The target is the sulfur carrier protein ThiS from Halobiforma, possibly a single domain of it. The site comprises one face of a helix and the loops around it, a largely acidic surface. The binder was a nanobody, and both chains are numbered sequentially as shown, with no antibody numbering scheme.

Target sequence: MQLECVFFGPFRDAVGEKTVHHEVEADRDADRVTVGTLLADLEATYPDLEGELLADDGTATAGDTVVTVDERNVTHLDGLETELDPSSVVRMIPSVYGG

Starting nanobody: QVQLQESGGGLVMTGGSLRLSCAVSGRTHAVYAMAWFRQAPGKEREFVSGMNWKVGETYSADSVKDRFTISRDKTKNTVYLQMNSLKPEDTAVYYCAAAPYFSEDRYSNERHYYYWGQGTQVTVSS

Predicted starting complex, target first:
Amino acid sequence: MQLECVFFGPFRDAVGEKTVHHEVEADRDADRVTVGTLLADLEATYPDLEGELLADDGTATAGDTVVTVDERNVTHLDGLETELDPSSVVRMIPSVYGG
Amino acid sequence: QVQLQESGGGLVMTGGSLRLSCAVSGRTHAVYAMAWFRQAPGKEREFVSGMNWKVGETYSADSVKDRFTISRDKTKNTVYLQMNSLKPEDTAVYYCAAAPYFSEDRYSNERHYYYWGQGTQVTVSS
Repeated sequence: MQLECVFFGPFRDAVGEKTVHHEVEADRDADRVTVGTLLADLEATYPDLEGELLADDGTATAGDTVVTVDERNVTHLDGLETELDPSSVVRMIPSVYGG
Repeated sequence: QVQLQESGGGLVMTGGSLRLSCAVSGRTHAVYAMAWFRQAPGKEREFVSGMNWKVGETYSADSVKDRFTISRDKTKNTVYLQMNSLKPEDTAVYYCAAAPYFSEDRYSNERHYYYWGQGTQVTVSS
């Protein structure tokens, strides 16, 4: 599944560009991609994002980072369990830059 | 890009013990949750025991919590299932599973887990 990912502030610097169409592959028995799946895969793909998107225990987004799906904060949706589809636009916003 | 390989299954007598291992390879830093599931013939796959891989908290199904212990060796990227006081009803194929984040609400749900091993057979005889 390819997802439109938009990065702000330090996250944009870490990735090297503002907008990336990122490929996320589910394993053979999983047919859903979630915010948690995407954030973990982004951390694994971009070394400068490691530890920056997911909390250290993996249960929530890191610190004061705001993640939105189609302009809705995931904290008002299902958090890391929020399901994604190919039309979804995901924005990663550090709180220092527009929290 | 995470691969899981189970080992340690086999035939054991009632009351015996086995230790299962699951070696994790590939993008291992992307793994946040690990679990063991099992499937007996003719039954649905069920949760056995799981772990928040990053912090080491563990949880087990009530039916096994007094007999089975999940553990890890971070230096070997390996998770273990110590099975004691085995019973014939523990006979099943045991699967190692991994997920790219930890879910406090769904850690026992097989649909949370994205990466799966091929399974190892455990047979408990009388």

All structures were computed, and every effect came from comparing predicted interfaces rather than from measurement. Each candidate was made from, and compared with, the baseline, meaning the best design up to that point. Edited residues are always the binder's.

## Candidate 1

This candidate had serine in place of Arg106 and phenylalanine in place of Tyr114, both in CDR3. Arg106 had rested on the target's Glu81, near the like-charged Arg32, while Tyr114 had hydrogen-bonded to the target's Thr37 and Arg32 backbone. The pair was predicted to weaken binding. No reliable pose emerged, so the cost could not be traced to either edit.

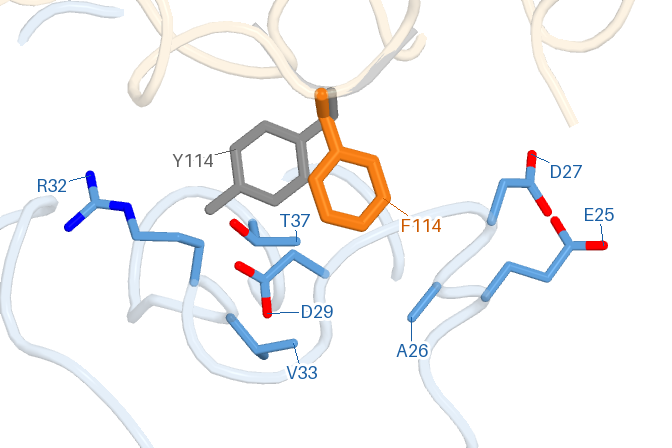
Phenylalanine (orange) in place of Tyr114 (gray), with target residues in blue, including Arg32 and Thr37. These views use one predicted model apiece and draw its polar contacts as dashes; the description keeps to bonds found in a majority of the models.

## Candidate 2

The edits, both in CDR3, were tyrosine in place of Phe102 and glutamine in place of Tyr115. Phe102 had lain against the target's Thr59 and made a backbone hydrogen bond with Gly58; Tyr115 had no steady partner. When evaluated, the combination hurt predicted binding. Its placement was uncertain, and the old contacts did not explain why, since tyrosine can make the same backbone bond.

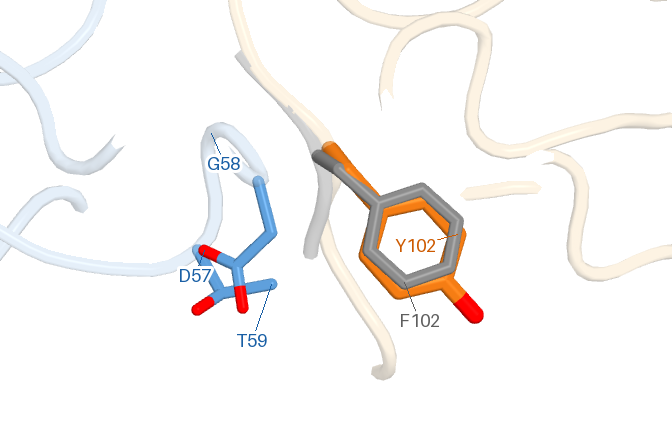
Tyrosine in place of Phe102, beside the target's Asp57, Gly58 and Thr59.

## Candidate 3

Histidine in place of Tyr32, in CDR1, accompanied glutamine in place of the non-contacting Tyr115. Tyr32 had hydrogen-bonded to the target's Glu43 and leaned on Leu54 and Gly58. The pair was worth a look because it impaired modelled binding. Without a dependable pose the cause stayed open, though the glutamine shared with candidate 2 may have contributed.

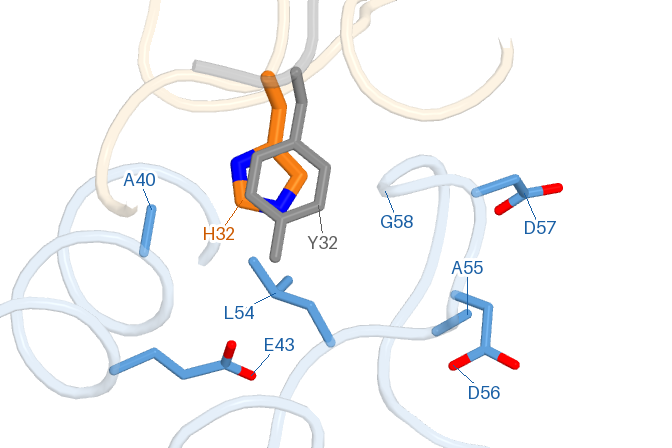
Histidine in place of Tyr32, near the target's Glu43, Leu54 and Gly58.

## Candidate 4

Here the binder had aspartate in place of Arg27 (CDR1) and leucine in place of Tyr101 (CDR3). Arg27 had formed a salt bridge with the target's Asp41 and hydrogen bonds to Thr45 and the Ala44 backbone. Tyr101 had hydrogen-bonded to the target's Thr34 and Glu81 while nestling against Gly36, Leu80 and Glu81. These edits were predicted to weaken binding greatly. The pose became uncertain, plausibly because aspartate would repel Asp41 and leucine's side chain cannot hydrogen-bond.

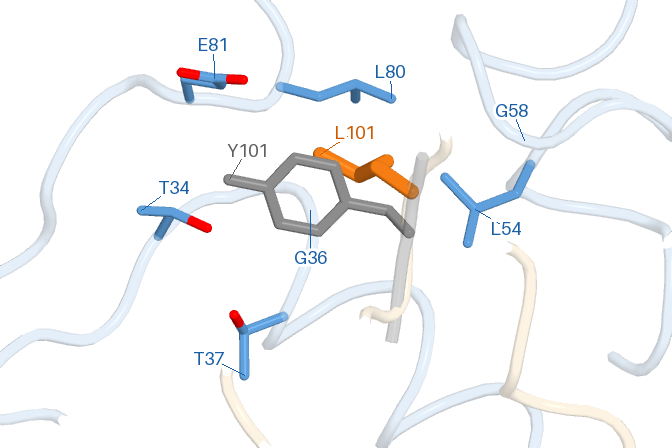
Leucine in place of Tyr101, among the target's Thr34, Gly36, Leu80 and Glu81.

## Candidate 5

Aspartate in place of Arg27, the partner of the target's Asp41, was paired with threonine in place of Ser103, a CDR3 residue hydrogen-bonded to the target's Glu81. Evaluation showed a large loss of predicted binding. No trustworthy pose remained. Since threonine keeps a hydroxyl, the charge reversal beside an acidic helix was the likelier cause, although it was not isolated.

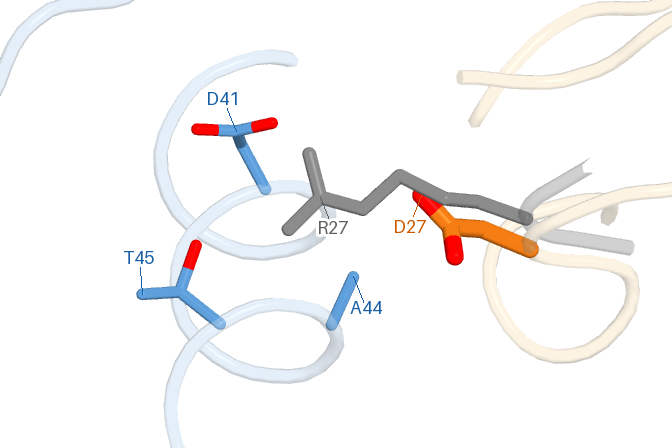
Aspartate in place of Arg27, facing the target's Asp41, Ala44 and Thr45.

## Candidate 6

The edits were leucine in place of Arg106, which had touched the target's Glu81, and histidine in place of Tyr114, which had bonded to the target's Thr37 and Arg32 backbone. They merited attention for impairing predicted binding. The complex could not be placed with confidence. Histidine's smaller, more polar ring may have covered Thr37 less well, but the leucine could also have been responsible.

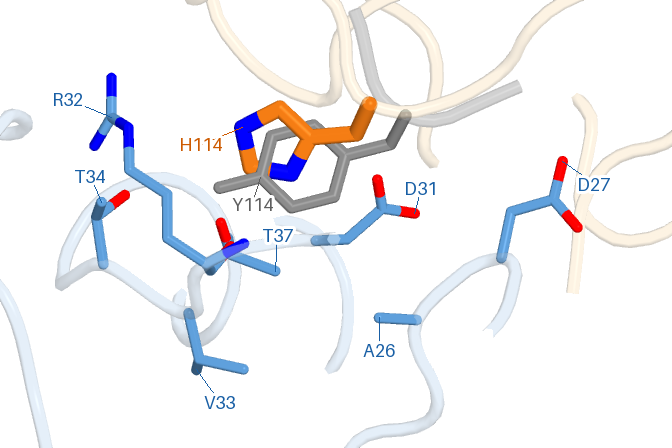
Histidine in place of Tyr114, near the target's Arg32, Thr34 and Thr37.

## Candidate 7

This candidate put methionine in place of Pro100, which had sat against the target's Thr37, and leucine in place of Tyr115, which lacked a steady contact. Binding was predicted to weaken sharply. No clear pose was found. Proline restrains the backbone and takes little room, so a long, flexible replacement may have unsettled CDR3 where it met the helix.

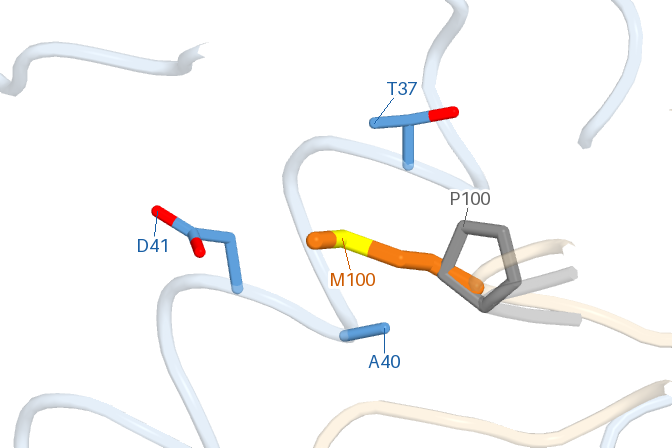
Methionine in place of Pro100, by the target's Thr37, Ala40 and Asp41.

## Candidate 8

The binder received phenylalanine in place of His29 (CDR1) and phenylalanine in place of Tyr114. His29 had touched the target's Ala44, and Tyr114 had hydrogen-bonded to the target's Thr37 and Arg32 backbone. On evaluation, the pair helped predicted binding and became the baseline.

Phe29 stayed on Ala44, while Phe114 gave up its hydrogen bonds and lay against the target's Ala30, Arg32 and Thr37. Elsewhere, the binder's Arg106 gained a salt bridge to Asp78 and its Arg111 a backbone hydrogen bond to Arg32, while its Tyr32 lost the bond to Glu43. A nonpolar ring plausibly suited alanine's methyl group, and the hydroxyl at 114 appeared dispensable here. Neither edit could be credited alone.

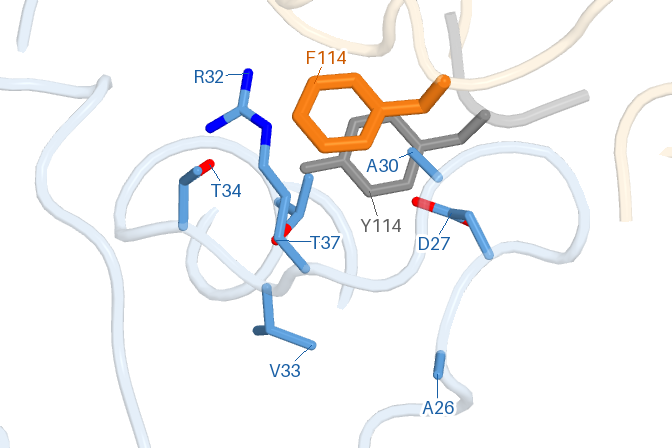
Phenylalanine in place of Tyr114, against the target's Ala30, Arg32 and Thr37.

## Candidate 9

The edits were threonine in place of Tyr32 and asparagine in place of Tyr115. In the baseline, Tyr32 had covered the target's Leu54, Asp57 and Gly58, and Tyr115 had come to rest on the target's Asp27. The pair was worth a look because it improved predicted binding, and both edits were carried forward.

Thr32 touched only Gly58, Asn115 merely grazed Asp27, and the binder's Lys54, in CDR2, now met the target's Asp57. Smaller side chains may have let the loops settle and brought lysine to an acidic partner, though the contacts explained the gain only partly.

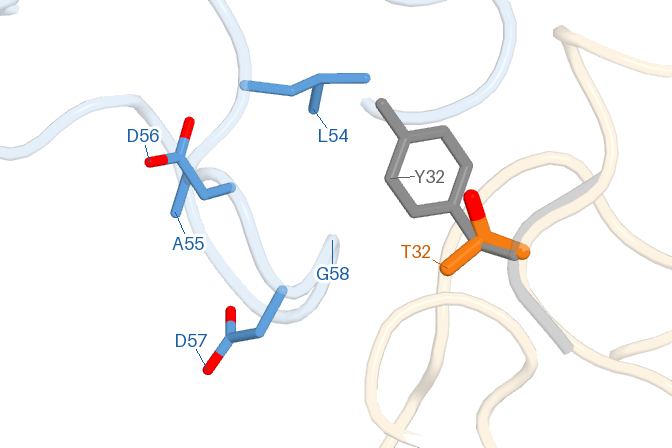
Threonine in place of Tyr32, beside the target's Leu54, Asp57 and Gly58.

## Candidate 10

This candidate had phenylalanine in place of Tyr101 and isoleucine in place of Phe102. Tyr101 had bonded to the target's Thr34 and Glu81, and Phe102 had lain along Gly58 and Thr59. The edits were predicted to weaken binding severely. The pose was unreliable. Removing the hydroxyl would forfeit its hydrogen bonding even with the ring intact, and branched isoleucine may also have fitted poorly on Thr59.

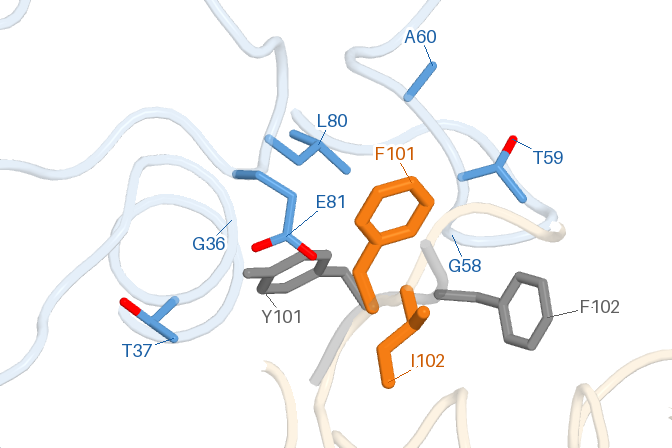
Phenylalanine in place of Tyr101 and isoleucine in place of Phe102, laid onto the earlier pose near the target's Gly58, Thr59 and Glu81.

## Candidate 11

Tryptophan in place of Tyr101 came with lysine in place of Arg111, also in CDR3. Tyr101 had bridged the target's Thr34 and Glu81; Arg111 had a salt bridge to the target's Glu83 and a backbone bond to the like-charged Arg32. Evaluated together, they badly hurt modelled binding. No dependable pose resulted. Lysine preserves the charge, so suspicion fell on tryptophan, which is bulkier than tyrosine and holds its hydrogen-bond donor elsewhere.

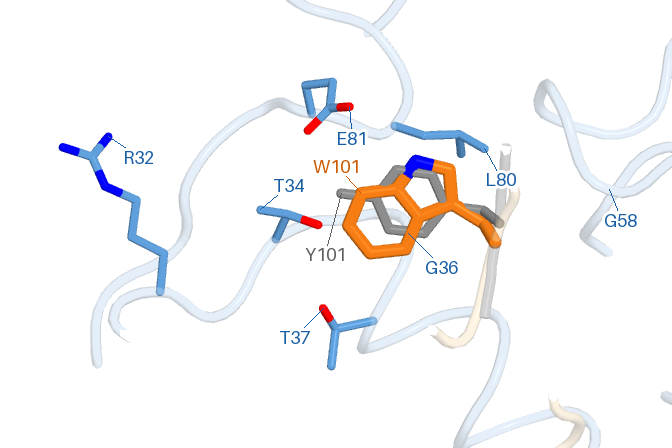
Tryptophan in place of Tyr101, among the target's Thr34, Gly36, Leu80 and Glu81.

## Candidate 12

The edits were isoleucine in place of Tyr101 and arginine in place of Ser103, both of which had hydrogen-bonded to the target's Glu81. The pair was notable for greatly impairing predicted binding. The binder had no settled position. Arginine could in principle pair with glutamate, but it may have been too long here, and isoleucine offered neither ring nor hydroxyl.

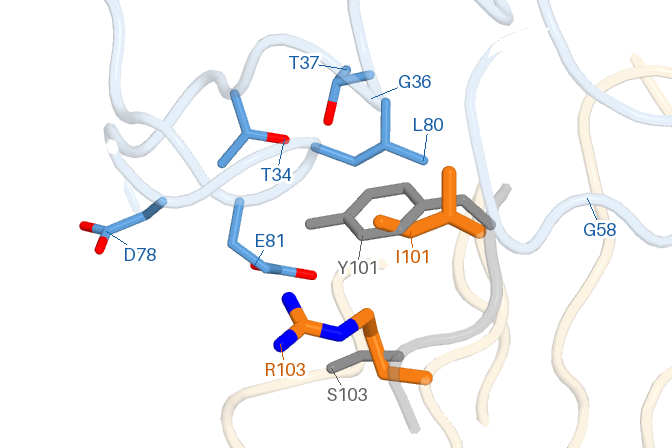
Isoleucine in place of Tyr101 and arginine in place of Ser103, near the target's Thr34, Asp78 and Glu81.

## Candidate 13

Here the edits were asparagine in place of Tyr101, the partner of the target's Thr34 and Glu81, and asparagine in place of Arg106, which had paired with the target's Asp78. They were expected to weaken binding drastically. The pose was again in doubt. Asparagine can hydrogen-bond, but at 101 it was probably too short to reach tyrosine's partners or cover the target's Leu80.

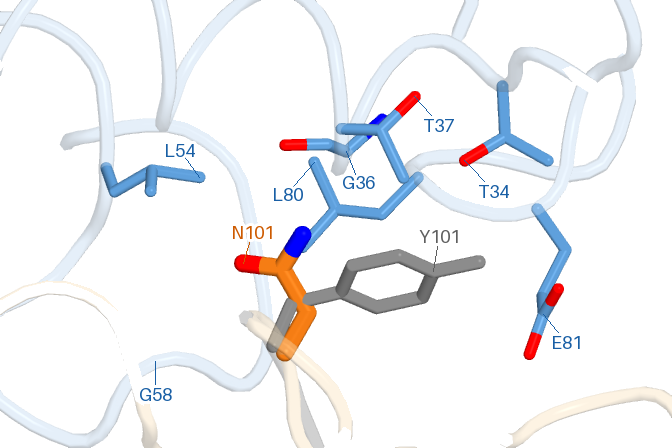
Asparagine in place of Tyr101, laid onto the earlier pose by the target's Thr34, Leu80 and Glu81.

## Candidate 14

Leucine in place of Tyr101 was combined with tyrosine in place of Arg111. The old residues had engaged the target's Thr34 and Glu81, and its Arg32 and Glu83, respectively. The evaluation predicted that this would hurt binding heavily. No reliable arrangement emerged. As in candidate 4, hydrophobic bulk apparently could not stand in for tyrosine, though losing the Glu83 salt bridge may have added to the cost.

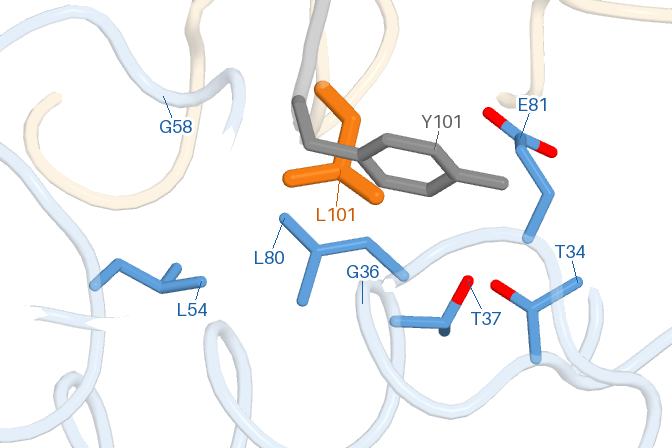
Leucine in place of Tyr101, near the target's Thr34, Gly36, Leu80 and Glu81.

## Candidate 15

This candidate put glycine in place of Arg111, which had contacted the target's Arg32 and Glu83, and serine in place of Phe114, which had covered the target's Arg32 and Thr37. It deserved a look because it strongly impaired predicted binding.

Gly111 made no steady contact, and Ser114 only brushed the target's Asp27. The binder's Arg106 switched its salt bridge from Asp78 to Glu81, and its His112 lost a hydrogen bond to Glu81. Removing two large side chains probably stripped away packing and loosened this stretch of CDR3.

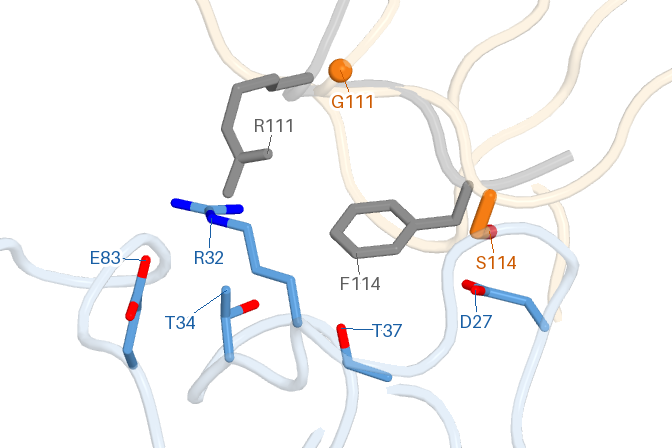
Glycine in place of Arg111 and serine in place of Phe114, near the target's Arg32, Thr37 and Glu83.

## Candidate 16

The edits were phenylalanine in place of Thr28 (CDR1) and serine in place of Arg106. Thr28 had no steady partner, while Arg106 had paired with the target's Asp78 and touched Glu81, close to the like-charged Arg32. Together they were predicted to strengthen binding, and the candidate became the baseline.

Phe28 found no steady partner either, and Ser106 scarcely reached Glu81, so new contacts did not explain the gain. Relief of repulsion from Arg32 or a shift in CDR1 was possible. Serine at 106 and phenylalanine at 114 had also appeared together in candidate 1, so their effect seemed to depend on the rest of the binder.

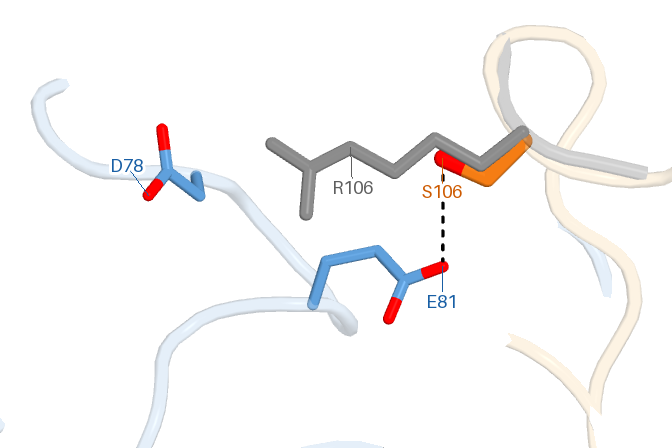
Serine in place of Arg106, near the target's Asp78 and Glu81.

## Candidate 17

The binder had valine in place of Tyr113, a CDR3 residue with no steady target contact, and threonine in place of Phe114, which had lain on the target's Arg32 and Thr37. On evaluation, the pair hurt predicted binding by a wide margin. Its pose was indeterminate. As with serine, a small polar residue at 114 probably could not replace the ring, though Tyr113 may also have supported the loop.

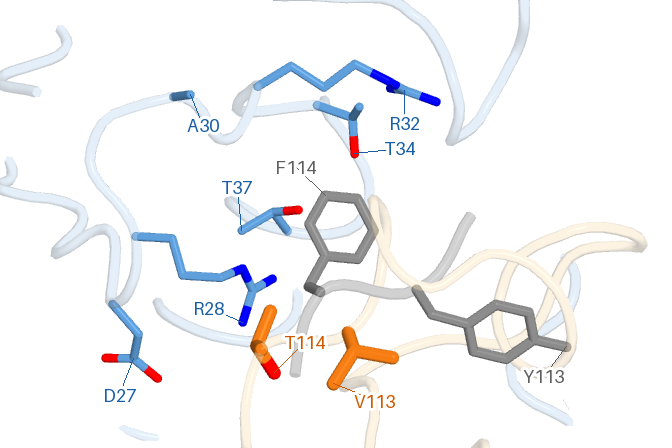
Valine in place of Tyr113 and threonine in place of Phe114, near the target's Arg32 and Thr37.

## Candidate 18

The edits were arginine in place of Lys54, which had touched the target's Asp57, and aspartate in place of Tyr101, which had bonded to the target's Thr34 and Glu81. They were of interest because they severely impaired modelled binding. No firm pose was obtained. Arginine kept the charge at 54, so the likelier cause was aspartate, which lacked the ring and would repel Glu81.

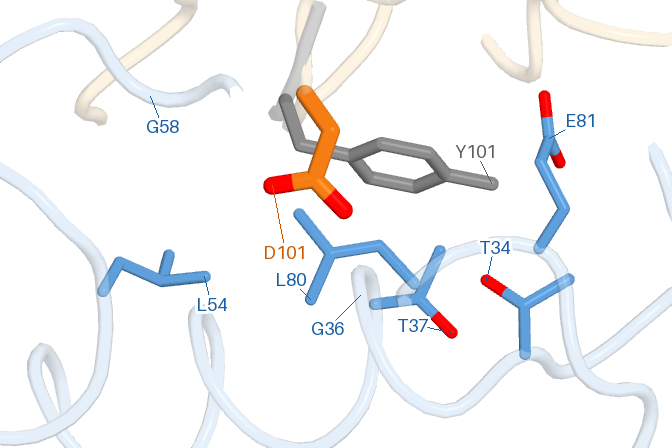
Aspartate in place of Tyr101, laid onto the earlier pose near the target's Thr34, Leu80 and Glu81.

## Candidate 19

This candidate had isoleucine in place of Pro100, which had rested on the target's Thr37 and Ala40, and lysine in place of Tyr101, the partner of the target's Thr34 and Glu81. Binding was predicted to weaken greatly. The pose could not be trusted. Lysine complements Glu81 in charge but probably could not reproduce a flat ring's fit, and losing proline may have relaxed the loop.

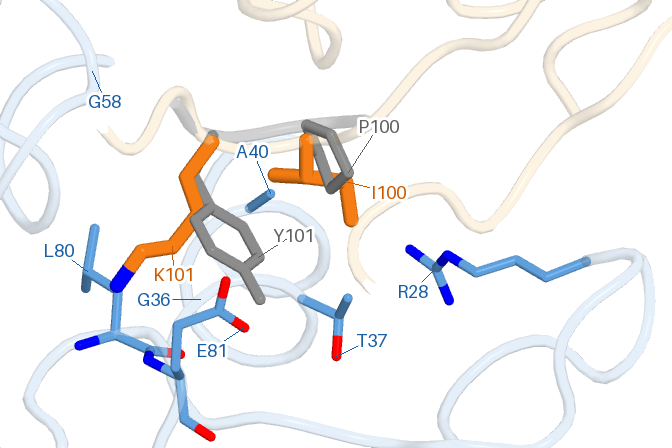
Isoleucine in place of Pro100 and lysine in place of Tyr101, laid onto the earlier pose near the target's Thr37, Ala40 and Glu81.

## The resulting design

Candidate 16 was the best overall, with a confidently modelled interface and far better predicted binding than the start. It carried Phe28, Phe29, Thr32, Ser106, Phe114 and Asn115.

Final nanobody: QVQLQESGGGLVMTGGSLRLSCAVSGRFFAVTAMAWFRQAPGKEREFVSGMNWKVGETYSADSVKDRFTISRDKTKNTVYLQMNSLKPEDTAVYYCAAAPYFSEDSYSNERHYFNWGQGTQVTVSS

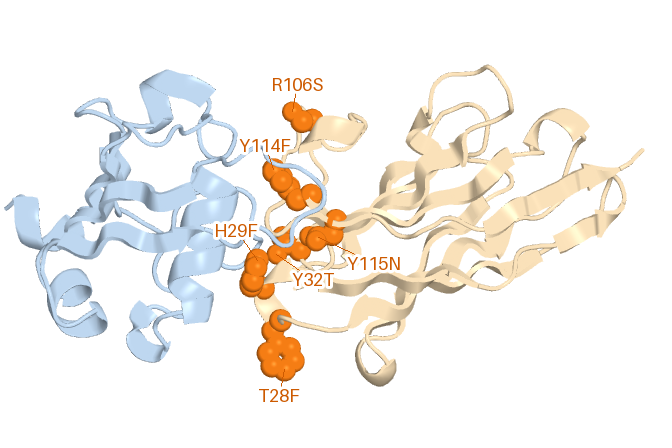
The final complex, with the target pale blue, the binder pale orange and the side chains that differ from the start as orange spheres.

## What the predictions favored

Edits always came in pairs, so these preferences are inferences. The clearest was for tyrosine at binder position 101, with its ring on the target's Gly36 and Leu80 and hydrogen bonds to Thr34 and Glu81. Every candidate that replaced it fared far worse, whether the substitute was aromatic, aliphatic, polar or charged. On either side, the predictions favored keeping compact Pro100 against the target's Thr37 and Ala40, and Phe102 along its Gly58 and Thr59.

Elsewhere in CDR3, they favored phenylalanine at 114 over the target's Arg32 and Thr37, with Arg111 and Ser103 retained. In CDR1, they favored arginine at 27 opposite the target's Asp41 and a nonpolar ring at 29 on its Ala44. The binder's Asn52, Lys54 and Val55 met the target's Asp57. Small polar residues served at binder positions 32, 106 and 115, though not in every combination.

The edits to avoid, on these predictions, were acidic side chains facing the target's Asp41 or Glu81, small polar residues at binder position 114, and any replacement of the binder's Pro100 or Tyr101.